# Mutating a minibinder against a bacterial DUF2383 domain-containing protein

The target was a bacterial DUF2383 domain-containing protein.

Target sequence: MNQEAVTILNDLVETLKDGEKGFSVAAEDTKDATLKTLFSTYSQERAACARELQSLVTSLGGAPEQGGSVAGAAHRGWINLKAAVTGRDDAAILSECERGEDYAKSDYKKALDKTLPQEIRMVVERQYSAILKSHDRVKALRDQRKAASN

Starting binder sequence: SLKEILDKYYIGRFNEILAEFRKYEKEVLFKDELAGLEELVQEFNSNVKTGALTVEQALQAFIRKSKRLFEENDSPIVKKFIASLEKLLAEMQ

Here is the predicted structure of the unmutated complex.
């Protein structure tokens, strides 16, 4: 009965774990104390979102996904982050975070376009709203840094 | 036991489907897709060996992750690979 919902939720868990790791890397490597706090907060929020969906998967009788992607579009959203942190350029770090968040936005939108039980849909919608806010915040900070460097 | 016999049978069927696909994998997969497939195969084998997932659950996860891995790959050979795995899963259910 709930196999499609389990598949959808586990895809989102994978995406959330990618974001958790991506923001954790960004937080460790930025020199800006404000960005470090923001990235750490977003990493923790992604981990909490993942645990919430993992609990729903378990409630549906499924096996919850534990980790992030190894390749593919989800992985490619964060692939340049290591290069950006090596250069220690906060604008580049923000650009890679925005790319990863763009993928998360798209993944959530696709999930909400499918049939989901109402209780599950409400959770996914709330998380989607939070991702939209974090994406827009990261994008604004990126654009601010790029404008200042010009 | 009957469960052990059925598990070995379905693992064997999975490996046959995988072996057939691997004849073409370098022709149809990009380098990151090829590396990703290797990781997914290792994950399948580990989950089944350790009992972390049933064979059915491991196949479900493998199919899900393979679809995401290959979502931008239009090759008919890749599509046939996924379809063969979905057919195998349907036989288990």

All structures and outcomes here come from computed predictions of the interface, and none was checked by experiment.

## Trial 1: L69F

L69F, in the binder's third helix, was predicted to be tolerated, with essentially no gain or loss. Leucine had rested against target A71, whereas phenylalanine lay across target V70, G72 and A73. This nonpolar patch apparently had room for a ring without rewarding it, and the starting design remained the parent.

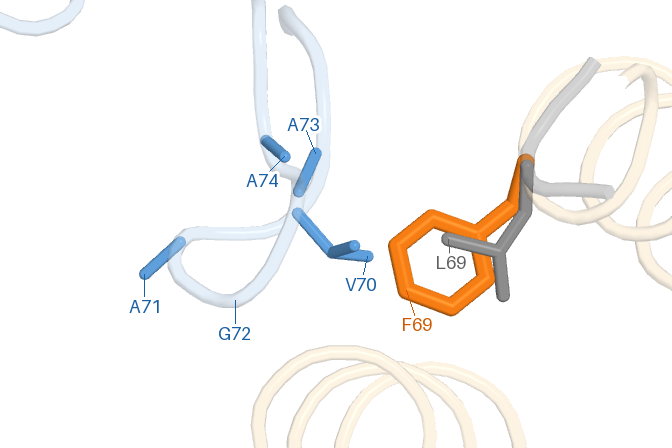
Binder L69F beside target V70 to A74, with the old side chain gray, the new one orange and target residues blue. Only one of the repeated predictions is pictured each time, with dashes for its possible hydrogen bonds; the text follows the consensus of the predictions, so the two can differ.

## Trial 2: I5L

The first-helix mutation I5L was predicted to be severely damaging and was dropped. Isoleucine had made no lasting contact with the target, yet the leucine variant could not be placed reliably. The contacts do not explain this, although shifting the side chain's branch point may have disturbed the binder's own packing.

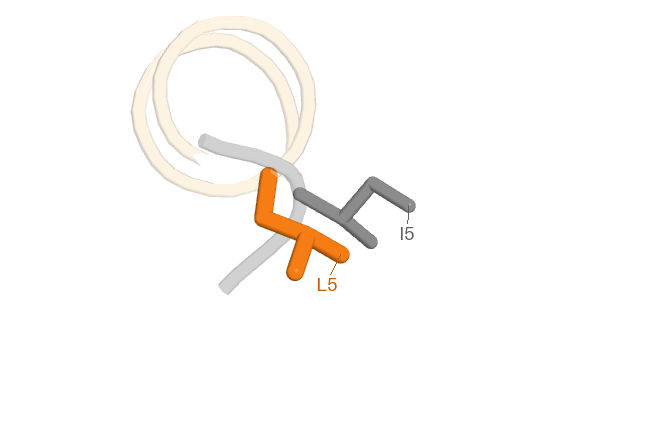
Binder I5L overlaid on the parent's pose, with no target residue near enough to draw.

## Trial 3: A52K

A52K, in the loop before the binder's third helix, was predicted to be advantageous and became part of the parent. Alanine had no regular partner on the target, while lysine just grazed target Q66, and binder L69 gained contact with target A73. Extra positive charge may have suited this acidic target face, though so faint a contact explains little.

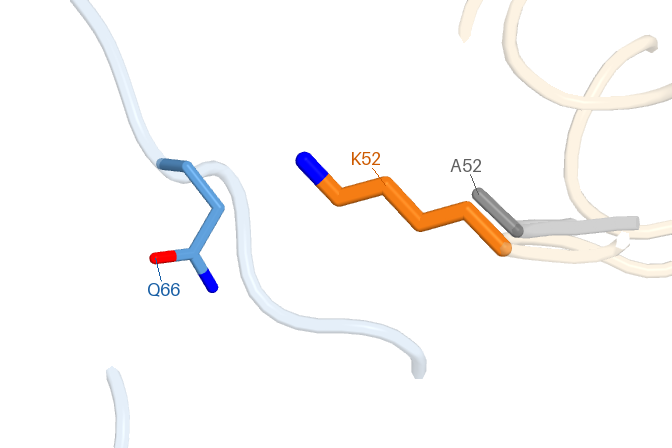
Binder A52K next to target Q66.

## Trial 4: K52E

Reversing that charge with K52E was predicted to be highly damaging. Lysine had only brushed target Q66, but with glutamate no dependable binding arrangement emerged. Together with the alanine result, this suggested that position 52 acted through longer-range electrostatics. Lysine stayed.

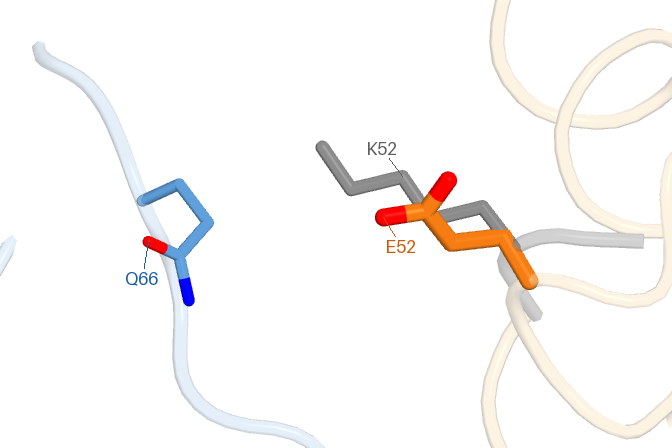
Binder K52E superimposed on the parent's pose, near target Q66.

## Trial 5: E39F

In the binder's second helix, E39F was predicted to be damaging and was not kept. Glutamate had both leaned on target V70 and hydrogen-bonded to the backbone of target A71. Phenylalanine preserved the packing, but its ring could not supply that hydrogen bond, a plausible source of the loss.

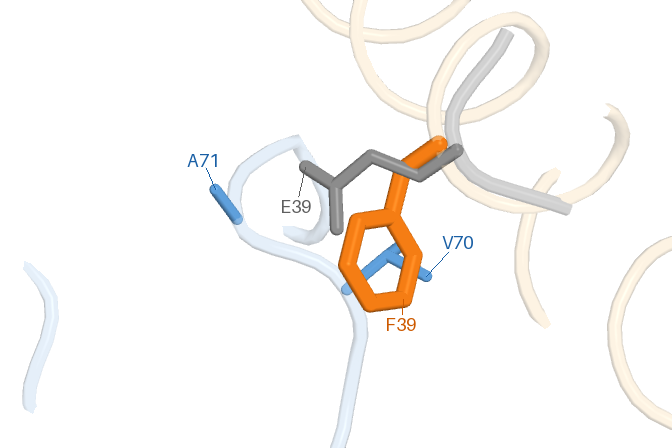
Binder E39F with target V70 and A71.

## Trial 6: K65I

The prediction for K65I, in the third helix, was severely damaging, so the parent stood. Binder K65 had formed a salt bridge with target E65, and the isoleucine variant had no convincing placement. Putting a hydrocarbon beside that carboxylate probably removed an important attraction.

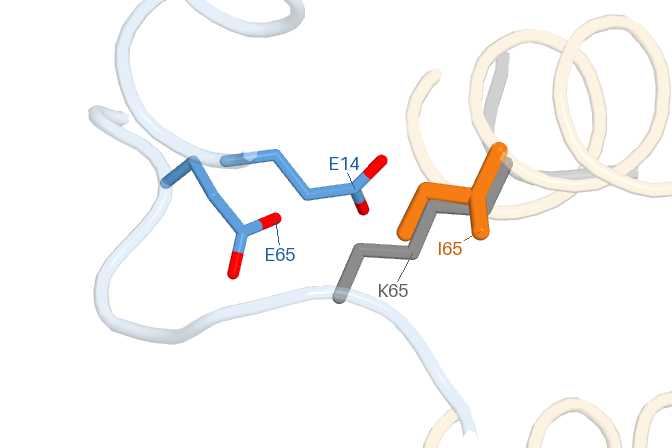
Binder K65I laid onto the parent's pose, with target E14 and E65.

## Trial 7: R64F

R64F, one residue earlier, was predicted to be strongly damaging and was discarded. Arginine had packed along target T7, N10 and D11, hydrogen-bonded to the N10 backbone, and formed salt bridges with target D11, E14 and E65. With phenylalanine the complex became uncertain, presumably because a neutral ring could not compensate those clustered acids.

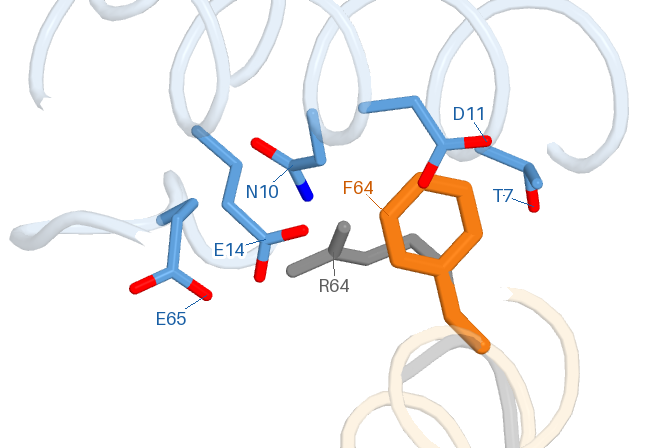
Binder R64F overlaid on the parent's pose, among target T7, N10, D11, E14 and E65.

## Trial 8: L69Y

L69Y was predicted to be damaging, and leucine was retained. The parent's side chain had touched target G72 and A73. Tyrosine reached target V70, A73 and H75, while binder R68 gained a hydrogen bond to target Y103. These contacts do not account for the decline, but since phenylalanine had been tolerated in the starting design, the hydroxyl may have been unwelcome on this largely nonpolar patch.

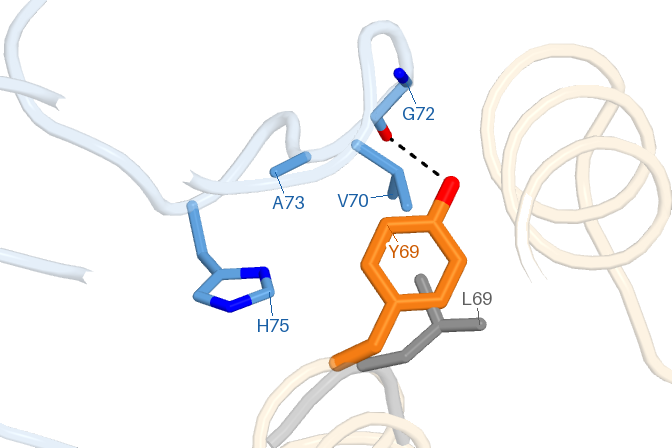
Binder L69Y beside target V70, G72, A73 and H75.

## Trial 9: K65P

Introducing proline with K65P was predicted to be very damaging, leaving the parent unchanged. The lysine that had paired with target E65 was gone, and no reliable complex was obtained. Proline may also have distorted the third helix, although the isoleucine result suggested that losing lysine was enough.

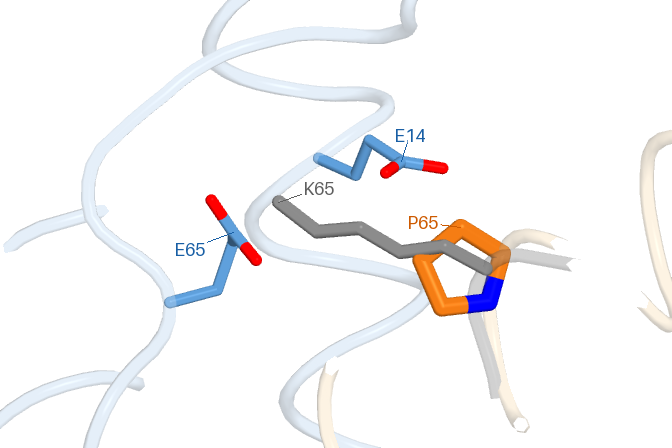
Binder K65P superimposed on the parent's pose, with target E14 and E65.

## Trial 10: E43M

E43M, in the second helix, was predicted to be advantageous and was carried forward. Glutamate had sat close to the similarly charged target E65, whereas methionine lightly brushed target V70. Binder K65 gained a salt bridge to target E14, and binder L69 lost contact with target A73. With so little new packing, relief of repulsion by a helix-compatible residue seemed the likelier benefit.

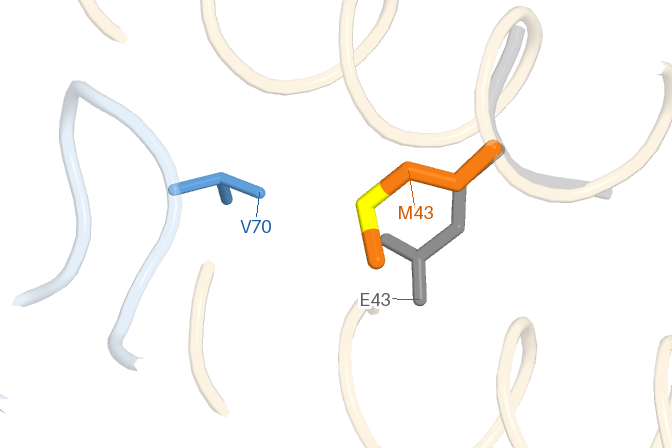
Binder E43M next to target V70.

## Trial 11: R68K

The third-helix mutation R68K was predicted to be severely damaging and was rejected. Arginine had formed salt bridges with target D11, E14 and D107, packed against D11, and hydrogen-bonded to its backbone and to target T15. Lysine kept only the E14 bridge, adding a backbone hydrogen bond with target R76. Charge alone appeared insufficient, probably because arginine's broad guanidinium group can engage more partners than lysine's amine.

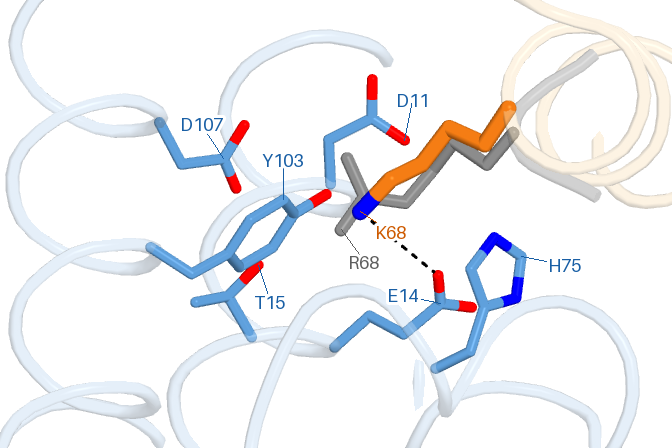
Binder R68K with target D11, E14, T15, H75, Y103 and D107.

## Trial 12: R64Y

R64Y came out as highly damaging in the prediction, so arginine stayed. It had lain against target T7, N10 and D11 while bridging to target D11, E14 and E65, and the tyrosine variant found no well-defined placement. A hydroxyl on the ring was apparently no substitute for positive charge.

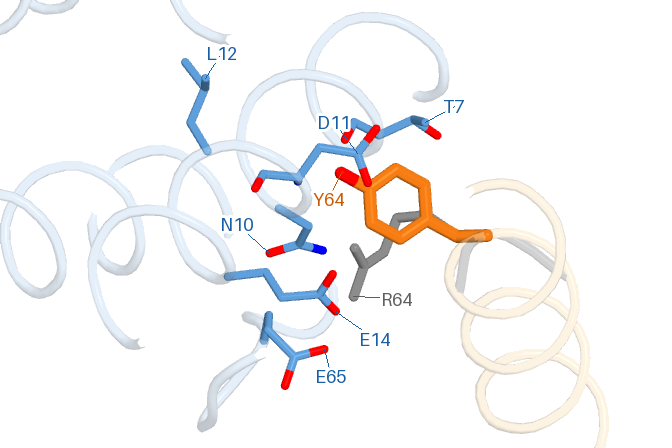
Binder R64Y laid onto the parent's pose, near target T7, N10, D11, L12, E14 and E65.

## Trial 13: M43P

M43P was predicted to be strongly damaging and was set aside. Methionine's light touch on target V70 disappeared, as did binder L40's packing there, binder E39's hydrogen bond to the target A71 backbone, and binder R64's bridge to target E14. New packing of binder L69 on target A71 and a bridge from binder E72 to target R76 did not compensate. Such scattered changes suggested that proline had deformed the second helix and shifted the interface.

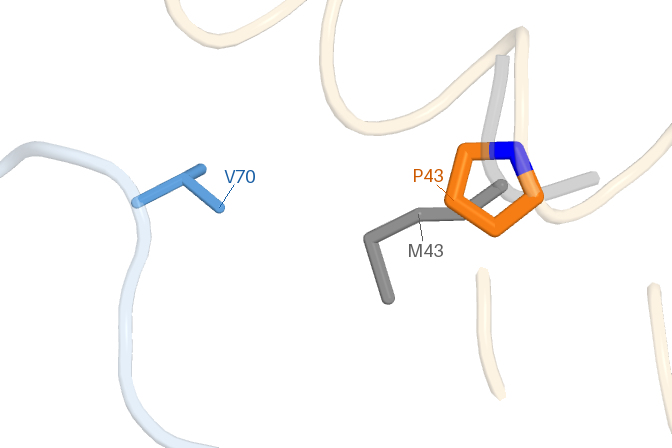
Binder M43P near target V70.

## Trial 14: L53F

In the loop preceding the third helix, L53F was predicted to be damaging. Leucine had scarcely reached target A63, while phenylalanine packed against it. The fuller contact does not explain the result, though the ring may have fitted the loop poorly. The parent kept leucine.

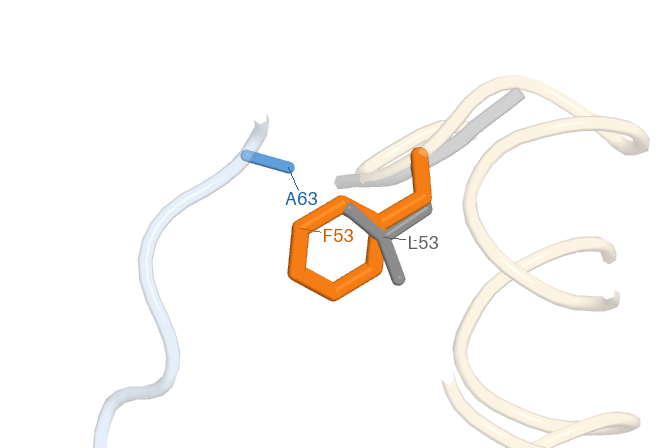
Binder L53F beside target A63.

## Trial 15: L69E

A damaging effect was predicted for L69E, which was not adopted. Leucine's contact with target G72 gave way to packing against target V70 and a hydrogen bond to the target A73 backbone, and binder K65 bonded to the target G68 backbone. As with tyrosine, the cost of partly burying a polar group may have outweighed the new interactions.

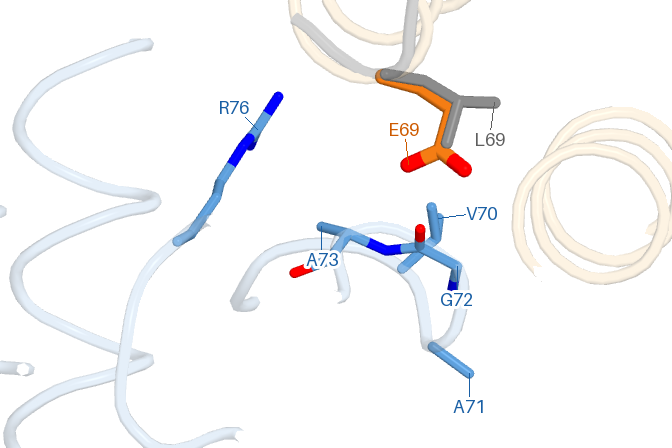
Binder L69E with target V70, A71, G72, A73 and R76.

## Trial 16: R64M

R64M was predicted to be severely damaging, and the parent again kept arginine. Methionine could in principle have mimicked its packing along target T7, N10 and D11, but not its bridges to target D11, E14 and E65, and the variant could not be positioned with confidence. Flexible and aromatic replacements had fared alike, pointing to the missing charged group.

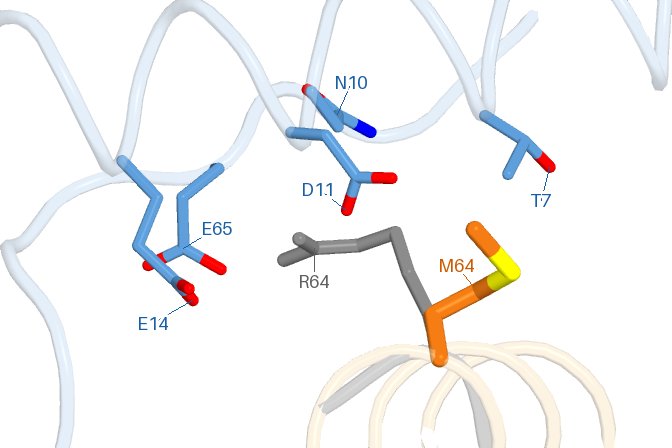
Binder R64M overlaid on the parent's pose, among target T7, N10, D11, E14 and E65.

## Trial 17: A61R

A61R, in the third helix, was predicted to be advantageous and was kept. Alanine had made no consistent target contact. Arginine packed against target E65, formed a salt bridge with it, and hydrogen-bonded to the backbones of target A63 and P64. Binder K65 also bonded to the target G68 backbone, while binder R68 and L69 gained packing on target E14 and A73, respectively. A long, positive hydrogen-bond donor seemed well matched to this acidic target loop.

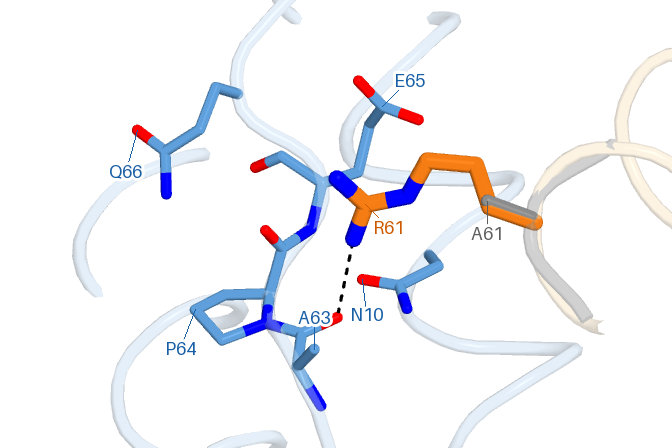
Binder A61R with target N10, A63, P64, E65 and Q66.

## What the predictions favor for this target

The best design carried A52K/E43M/A61R. Its interface was modelled with confidence and was predicted to be far better than the starting one.

Final binder sequence: SLKEILDKYYIGRFNEILAEFRKYEKEVLFKDELAGLEELVQMFNSNVKTGKLTVEQALQRFIRKSKRLFEENDSPIVKKFIASLEKLLAEMQ

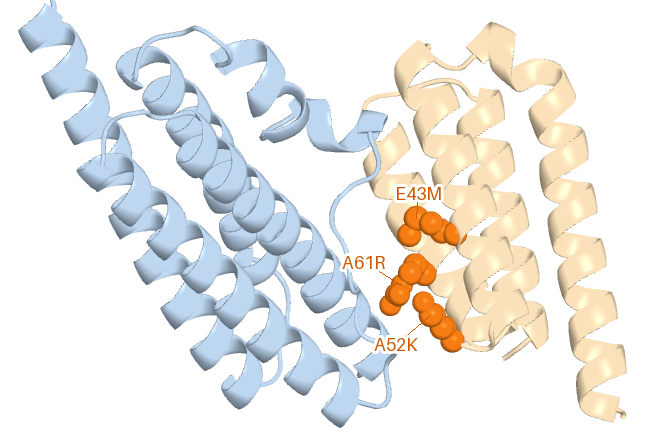
The final complex, with the target pale blue, the binder pale orange and the A52K/E43M/A61R side chains as orange spheres.

The predictions favored a positively charged third helix facing target D11, E14, E65 and D107. Binder R64 and R68 appeared central: neutral replacements at 64 were severely damaging, as was even lysine at 68. Binder K65 and R61 extended this network along the target loop around E65.

Beside that charged core, the models preferred a nonpolar side chain at binder position 69, against target G72 and A73, and glutamate over phenylalanine at binder position 39, against target V70. They also favored methionine at binder position 43 and lysine at 52.

The predictions argued against acids at binder positions 43 and 52, polar groups at 69, phenylalanine at 53, and proline in the contacting helices. They also favored keeping binder I5, although it made no steady contact with the target.